# Fitting a minibinder to a PatA-like N-terminal domain

How do you cover a greasy patch without stranding the polar groups around it? That is the problem on this bacterial PatA-like N-terminal domain-containing protein, where strands and a helix present hydrocarbon side chains bordered by serines, backbone groups and an aspartate. All structures and binding effects here are computed predictions; none was measured in a lab.

Target sequence: MGQSISGQLQYLSLPDVVSLINQSSMNGSLQVTTEDGVKGTLIFVGGKLVHAVYGNIFGDEAANHIMTWTNGTFSFTPGDWDGDPTITLSVEKFILDHTLRQDEDIAEIGQSISGTHQIRLARDTSQPDGIVLEPVEWSFLSCIQDGVSIAQITSELEITTDEARRIVAKLTKLGFVKIVTE

Starting binder, 69 residues: SLFNMSPEEAEQYLRDFERWIEELEQMAEEAEKEGDPDSAQMVRFLKAMIAVARRNLTAGMRFAERRNQ

Predicted complex (target, then binder):
């Protein structure tokens, strides 16, 4: 039981790993290290998250910070833990809060976007594998070419301006596109 | 990252993941045969992780193919 399982967040996101630990009812510690060397630890008992540490922060706040990490490595070491729980929320709640936080950021970005803005493809190497785009989001990416404006793509796909703003904001946050500024 | 990975590297990872999934299921079955349920649990947990990683890599490859057309 001293063996650990390690992996990279670009292939297996933290929500994926935490969900698998929970579903498998595993006991152990999950250490996460970002590419910058920042470390965090999540402790599981019976698949339930019971403790988290990030620097001098612990409990629910530490777990919320760690769950936002999208790069680096993880190492899960099976084992028992007999400390007092510091987590009050379920694994499902932490995953849901992460999803909702992403939606709020996307909405904020979208409010700065104009249909006259031009857009280009970008390459952002920090995005984790397993991102699922809706069919309309894939279609939007396929319309991007030199000099195209957001309004032109919006018209071609016959979507609303609000939907185009949401899609562009999401794709920008995920690093698939950039708005061309003049 | 996935978008900087060559198609050959991605295909090699997918072949490795398929092989490892098969090997891990065999290891889990052997552990059950030997009466070692803790080892079987750990091996199946690892198998499940690799299955998710394979799914994620496959999705990323489909996106990259569209950008190259």
């Amino acid at each position: 039981m001293g063996q650990s399982i390690s992996g990279q967040l670009q292939y297996l996101s933290l929500p994926d790993v935490v969900s698998l630990i929970n579903q498998s009812s595993m006991n152990g510690s999950l250490q996460v290290t970002t590419e910058d060397g920042v470390k965090g630890t999540l402790i599981f008992v019976g698949g339930k998250l019971v403790h988290a540490v990030y620097g001098n922060i612990f409990g629910d706040e530490a777990a919320n910070h760690i769950m936002t990490w999208t790069n680096g490595t993880f190492s899960f070491t099976p084992g028992d833990w007999d400390g007092d729980p510091t987590i009050t929320l379920s694994v499902e709640k932490f995953i849901l809060d992460h999803t909702l936080r992403q939606d709020e950021d996307i909405a904020e970005i979208g409010q700065s976007i104009s249909g006259t803005h031009q857009i280009r493809l970008a390459r952002d190497t920090s995005q984790p594998d397993g991102i699922v785009l809706e069919p309309v989001e894939w279609s939007f990416l396929s319309c991007i070419q030199d000099g195209v404006s957001i309004a032109q793509i919006t018209s071609e796909l016959e979507i609303t301006t609000d939907e185009a703003r949401r899609i562009v904001a999401k794709l920008t946050k995920l690093g698939f596109v950039k708005i061309v500024t003049e | 990252s996935l978008f900087n990975m060559s198609p050959e590297e991605a295909e090699q990872y997918l072949r490795d993941f398929e092989r490892w999934i098969e090997e891990l299921e065999q290891m889990a079955e052997e552990a059950e045969k030997e009466g070692d349920p803790d080892s079987a649990q750990m091996v199946r947990f690892l198998k499940a992780m690799i299955a998710v990683a394979r799914r994620n890599l496959t999705a990323g490859m489909r996106f990259a193919e569209r950008r190259n057309q």

Initially, the binder's second helix lays M42, F45, L46, M49 and V52 across the patch, which includes target I5, L12, L20, F74 and F76. Binder Q41 and N56 add hydrogen bonds at either end.

## 1. L2N + N4W + V52H

This design scores below the starting binder and cannot be placed reliably on the target. Binder L2 and N4 had no lasting contacts, while V52 rested against target L12, D16 and L20. A larger, polar histidine may fit poorly there, though the mutations are not tested separately.

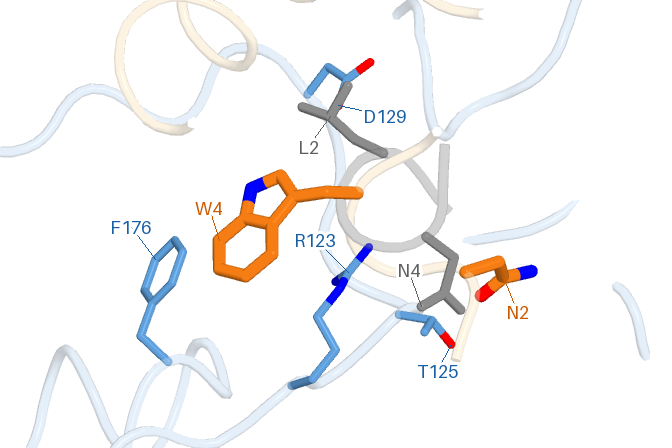
L2N + N4W laid onto the earlier pose near target R123, T125, D129 and F176, with old side chains gray, new ones orange and target residues blue. Throughout, dashed lines are the polar contacts of just the one model drawn; the discussion ignores those that don't recur across predictions.

## 2. L2A + N4D

Predicted affinity is about the same, and the starting binder stays. The pose shifts, but neither of these loop positions holds onto the target before or after, which probably explains the tolerance.

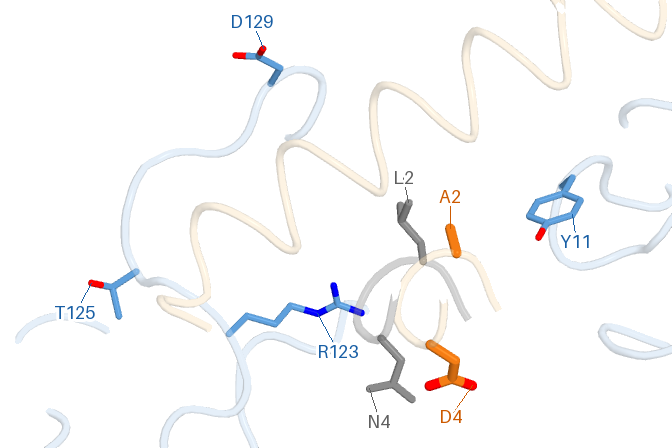
L2A + N4D with target Y11, R123, T125 and D129.

## 3. G60R

G60R leaves predicted binding essentially unchanged and is not kept. The arginine reaches target W138 from a helix position that had no lasting contact, but touching something outside the main patch brings no evident benefit.

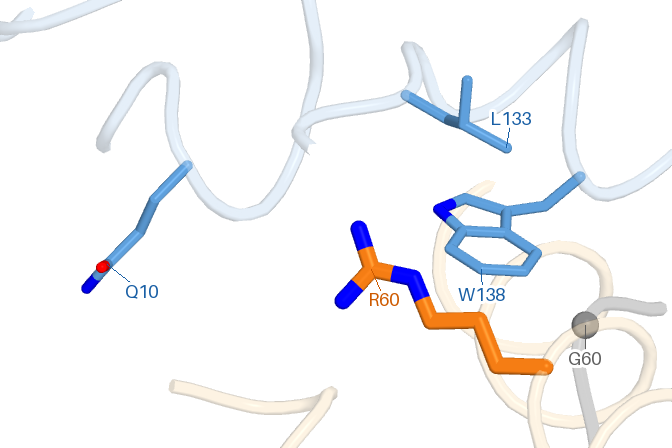
G60R with target Q10, L133 and W138.

## 4. N4D + F63V

The pair scores level with the starting binder and is set aside. Binder position 4 remains unengaged, and valine gives up the contacts of F63 with target W138, L141 and F176 as the pose shifts. That aromatic cluster looks dispensable.

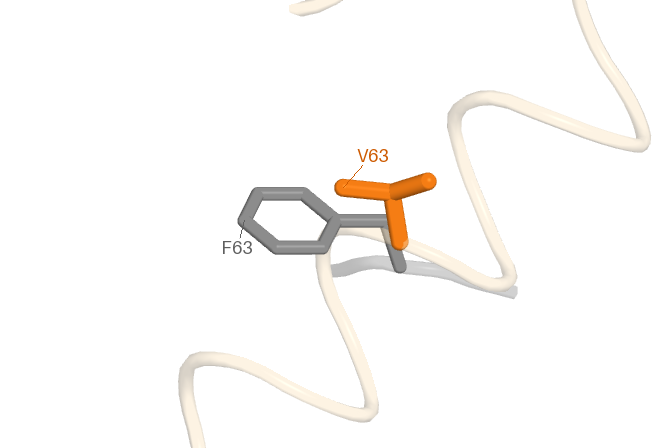
F63V, with the old binder laid onto the new pose and no target residue close enough to draw.

## 5. F45Y

F45Y is expected to be a much weaker binder, and no dependable pose emerges. Binder F45 sat among target I5, L20, I21, M26 and F76. Tyrosine adds only a hydroxyl, but this pocket probably lacks the room for it, or a partner to replace the water it sheds.

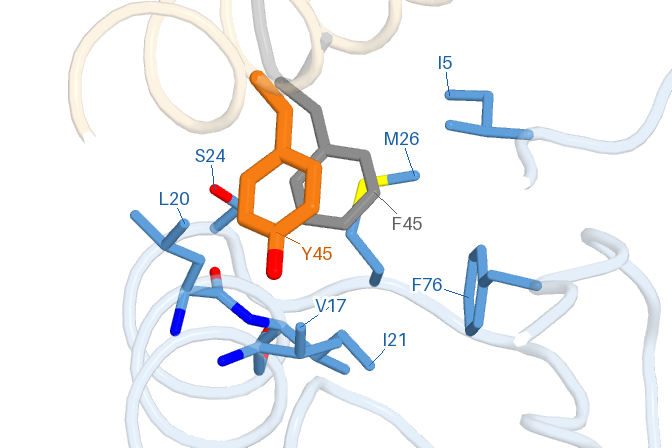
F45Y laid onto the earlier pose among target I5, V17, L20, I21, S24, M26 and F76.

## 6. F45L

F45L is predicted to improve binding and becomes the best design so far. Leucine keeps the ring's partners and adds target S24. Nearby, binder M42 gains target M26, while binder M49 loses target I5. A smaller, branched hydrophobe seems to settle into this pocket more comfortably than a flat ring.

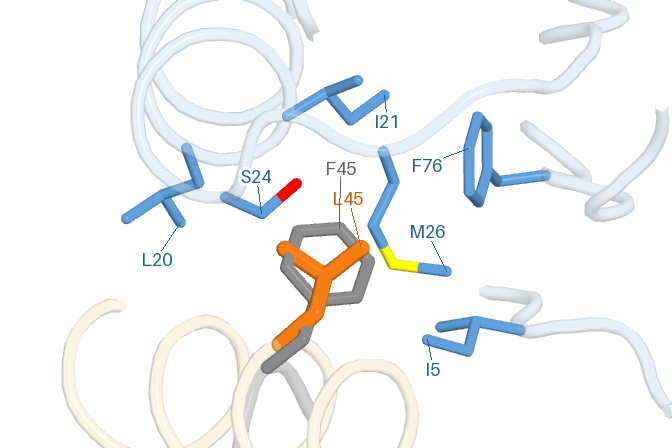
F45L among target I5, L20, I21, S24, M26 and F76.

## 7. L2V + M42A + G60N

Predicted affinity is lower than for the F45L design, which stays. Binder M42 spanned target S4, I5, M26 and P78, whereas alanine reaches only M26. Position 2 remains free, and position 60 loses just a faint touch on target I131, so the shortened methionine is the likeliest cause.

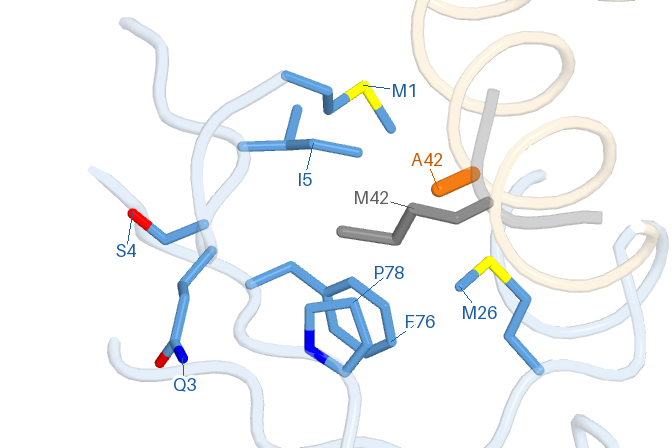
M42A with target M1, Q3, S4, I5, M26, F76 and P78.

## 8. L45F + F63I

Together these are predicted to weaken binding, so leucine stays at binder position 45. The restored ring loses target S24, although binder M49 regains target I5 in the shifted pose. Isoleucine at 63 lets go of target W138 and L141. Designs 4 and 6 point toward the reversal at 45 as the main cost.

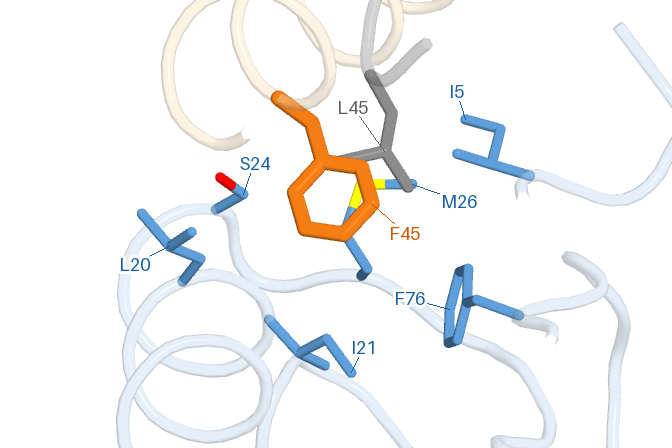
L45F among target I5, L20, I21, S24, M26 and F76.

## 9. Q41P + N56K + R62L

This combination scores far above the F45L design and is carried forward whole. Binder N56 hydrogen-bonded to the backbone of target Y11; lysine instead lies along target L12 and forms a salt bridge with target D16. Its hydrocarbon stem and charged tip suit a spot where grease meets acid. Proline at 41 keeps target M26 but gives up the hydrogen bond to the backbone of target S24. The previously free position 62 now grazes target D129 and I131.

The pose also shifts, bringing in the binder's first helix: Y13 meets target Q10 and hydrogen-bonds to its backbone, and F17 meets target Y11. Binder M5, M42 and M49 lose target Y11, M26 and F74, respectively. The salt bridge is an attractive explanation, but no mutation can take sole credit.

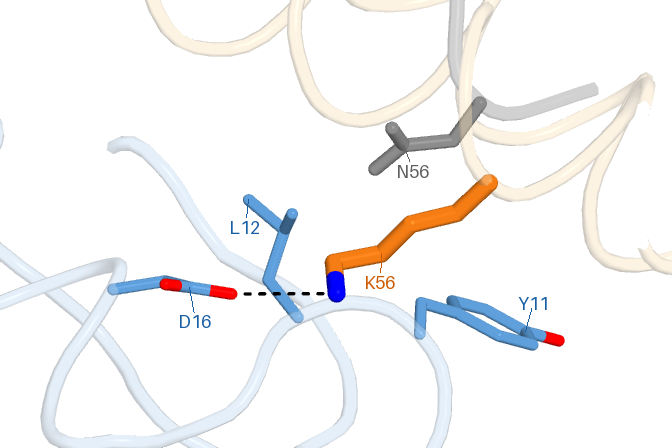
N56K with target Y11, L12 and D16.

## 10. D36E + F63E

Predicted binding hardly moves, and neither mutation is kept. Binder loop position 36 stays clear of the target, and position 63 loses only a glancing contact with target L174. The shifted pose lets binder R44 hydrogen-bond to the backbone of target S24, with no net gain.

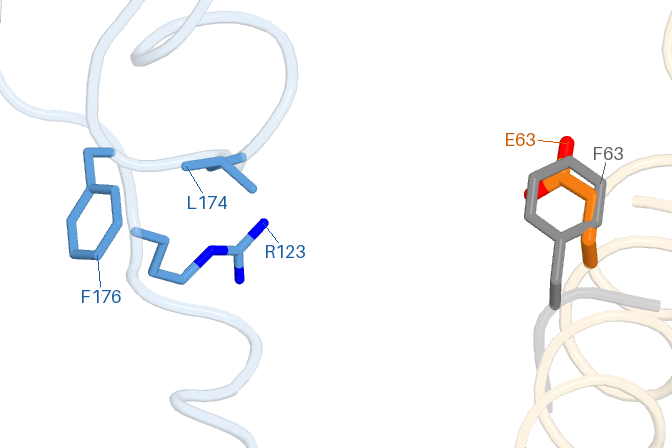
F63E with target R123, L174 and F176.

## 11. A31L + M49F

These mutations are predicted to strengthen binding, giving a new best design so far. Binder M49 touched target I5, L12 and L20; phenylalanine keeps them and adds V17 and F74. The previously unengaged position 31 only brushes target Q3, so fuller filling of the hydrophobic hollow is the more plausible cause. As the pose adjusts, binder M27, L45 and V52 lose target Q3, I21 and L12, respectively.

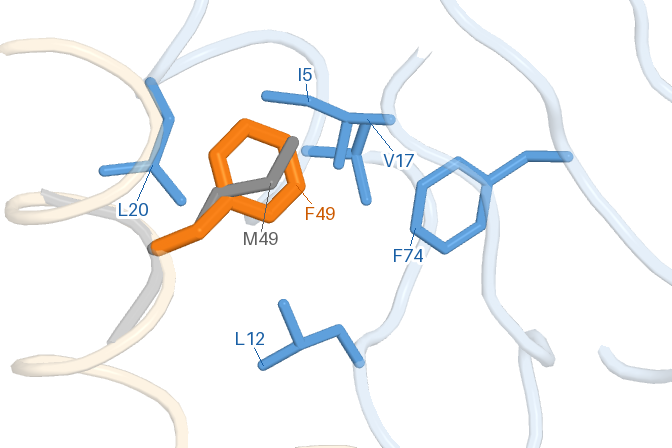
M49F among target I5, L12, V17, L20 and F74, with the old binder laid onto the new pose.

## 12. F3Y + R55K + L62A

The result scores about even with design 11, which stays. Either ring at binder position 3 leans on target E108, position 55 loses a slight touch on target G130, and position 62 is by now unengaged. Unlike at 45, an added hydroxyl seems harmless beside this polar surface.

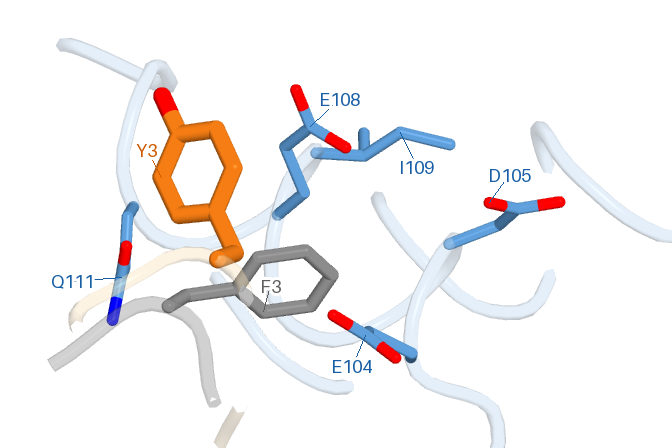
F3Y with target E104, D105, E108, I109 and Q111.

## 13. Y13W + F49E + A53G

Predicted affinity is far lower, the pose becomes uncertain, and the design is dropped. Glutamate puts a charge where binder F49 nestled among target I5, L12, V17, L20 and F74, probably a heavy penalty. Tryptophan could also disturb the contacts of binder Y13 with target Q10 and Y11, and glycine may loosen the helix where A53 skimmed target L12.

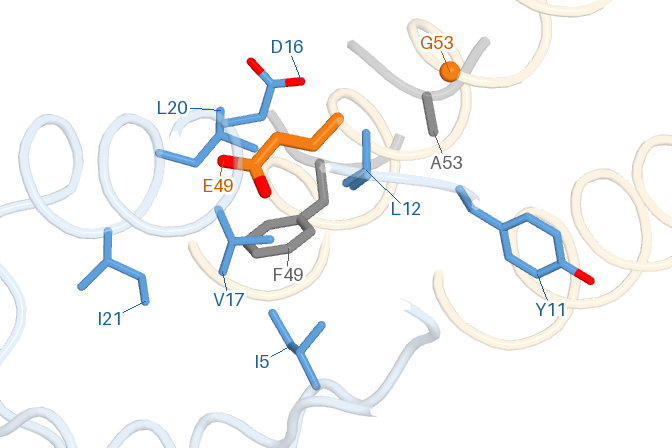
F49E + A53G laid onto the earlier pose with target I5, Y11, L12, D16, V17, L20 and I21.

## 14. W20I + M27L + A51N

This set is predicted to impair binding severely and is discarded. Binder W20 covered target G7, Y11 and L12 and hydrogen-bonded to the backbone of target S6. Isoleucine lacks both the broad ring and its NH, and loses those contacts in a different pose. Position 27 gives up only light contact with target Q3 and S4, and 51 had none, making tryptophan's removal the leading suspect.

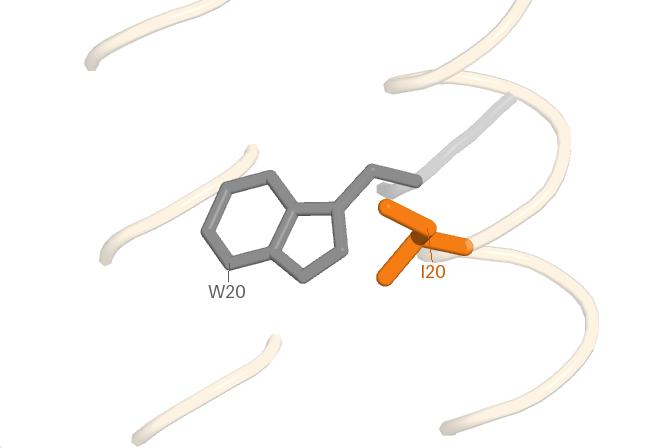
W20I, with the old binder laid onto the new pose and no target residue within drawing range.

## 15. Y13F + L46F

There is no clear change in predicted affinity, so design 11 stays. Phenylalanine at binder 13 still rests on target Q10 and Y11 without the hydrogen bond, suggesting that the ring matters more than the hydroxyl. Position 46 keeps target I5. With the pose shifted, binder M42 gains target M26 and binder L45 loses target S24.

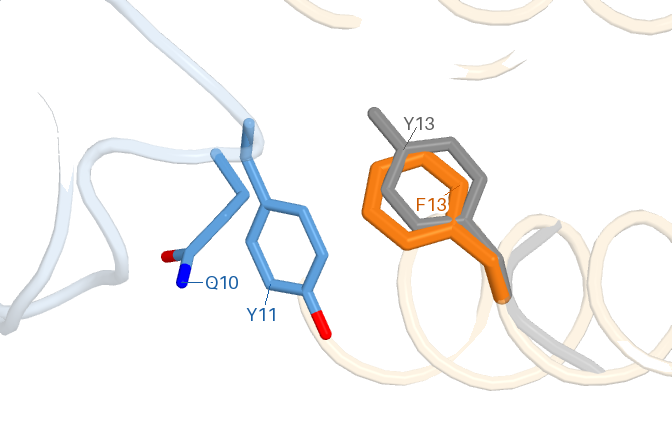
Y13F with target Q10 and Y11, the old binder laid onto the new pose.

## 16. F63V

F63V scores much like the best design so far and is not adopted. Despite a shift in pose, neither side chain keeps hold of the target, in line with the tolerance seen in designs 4 and 10.

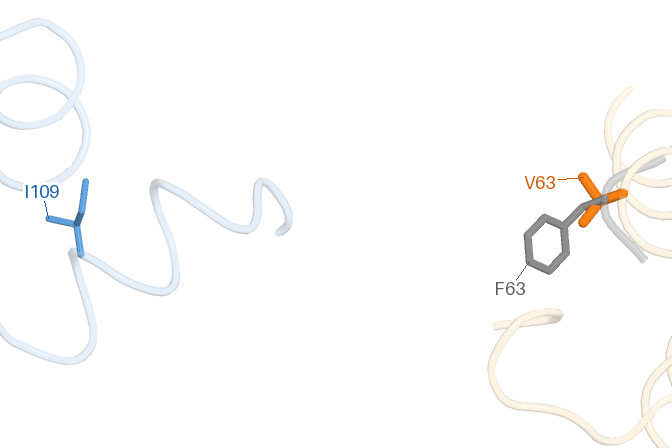
F63V with target I109.

## 17. L46Q + K56R

This design is expected to be a far weaker binder than design 11. Arginine keeps the positive charge but lies against target Y11, abandoning target L12 and the D16 salt bridge. Glutamine at 46 still touches target I5, now setting a polar amide against hydrocarbon. In the shifted pose, binder Y13 loses target Q10 and binder W20 loses its bond to target S6. New contacts from binder M42, L45 and A48 to target M26, I21 and L20 apparently do not compensate. Either mutation could be responsible.

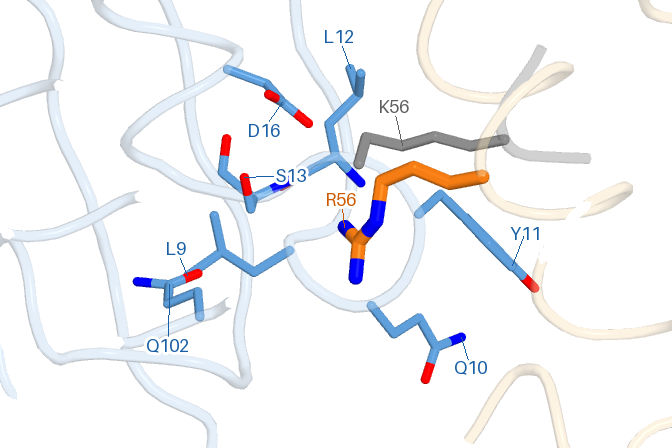
K56R with target L9, Q10, Y11, L12, S13, D16 and Q102.

## What this target wants

The best design overall is design 11, carrying A31L + Q41P + F45L + M49F + N56K + R62L. It scores far above the start, with a confidently modelled interface.

Final sequence: SLFNMSPEEAEQYLRDFERWIEELEQMAEELEKEGDPDSAPMVRLLKAFIAVARRKLTAGMLFAERRNQ

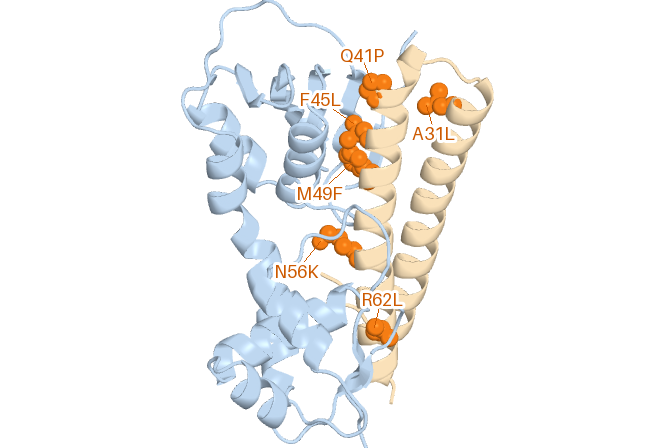
The final complex, target pale blue and binder pale orange, with side chains that differ from the start as orange spheres.

The predictions favor a hydrophobic face on the binder's second helix, sized position by position. Leucine at 45 suits the pocket around target L20, M26 and F76, while phenylalanine at 49 reaches target V17 and F74. Methionine at 42 and leucine or phenylalanine at 46 cover target I5, and valine at 52 meets target L20.

At the rim, they favor binder K56 pairing with target D16, and first-helix aromatics at 13, 17 and 20 along target S6 to L12, with W20 bonding to the backbone. The binder's N-terminal loop and positions 60 and 63 appear to offer little.

Avoid tyrosine at binder position 45, and prefer leucine to phenylalanine there. On the less direct evidence of combined mutations, also avoid polar or charged side chains at 46, 49 and 52, shrinking M42 or W20, and treating arginine as interchangeable with K56.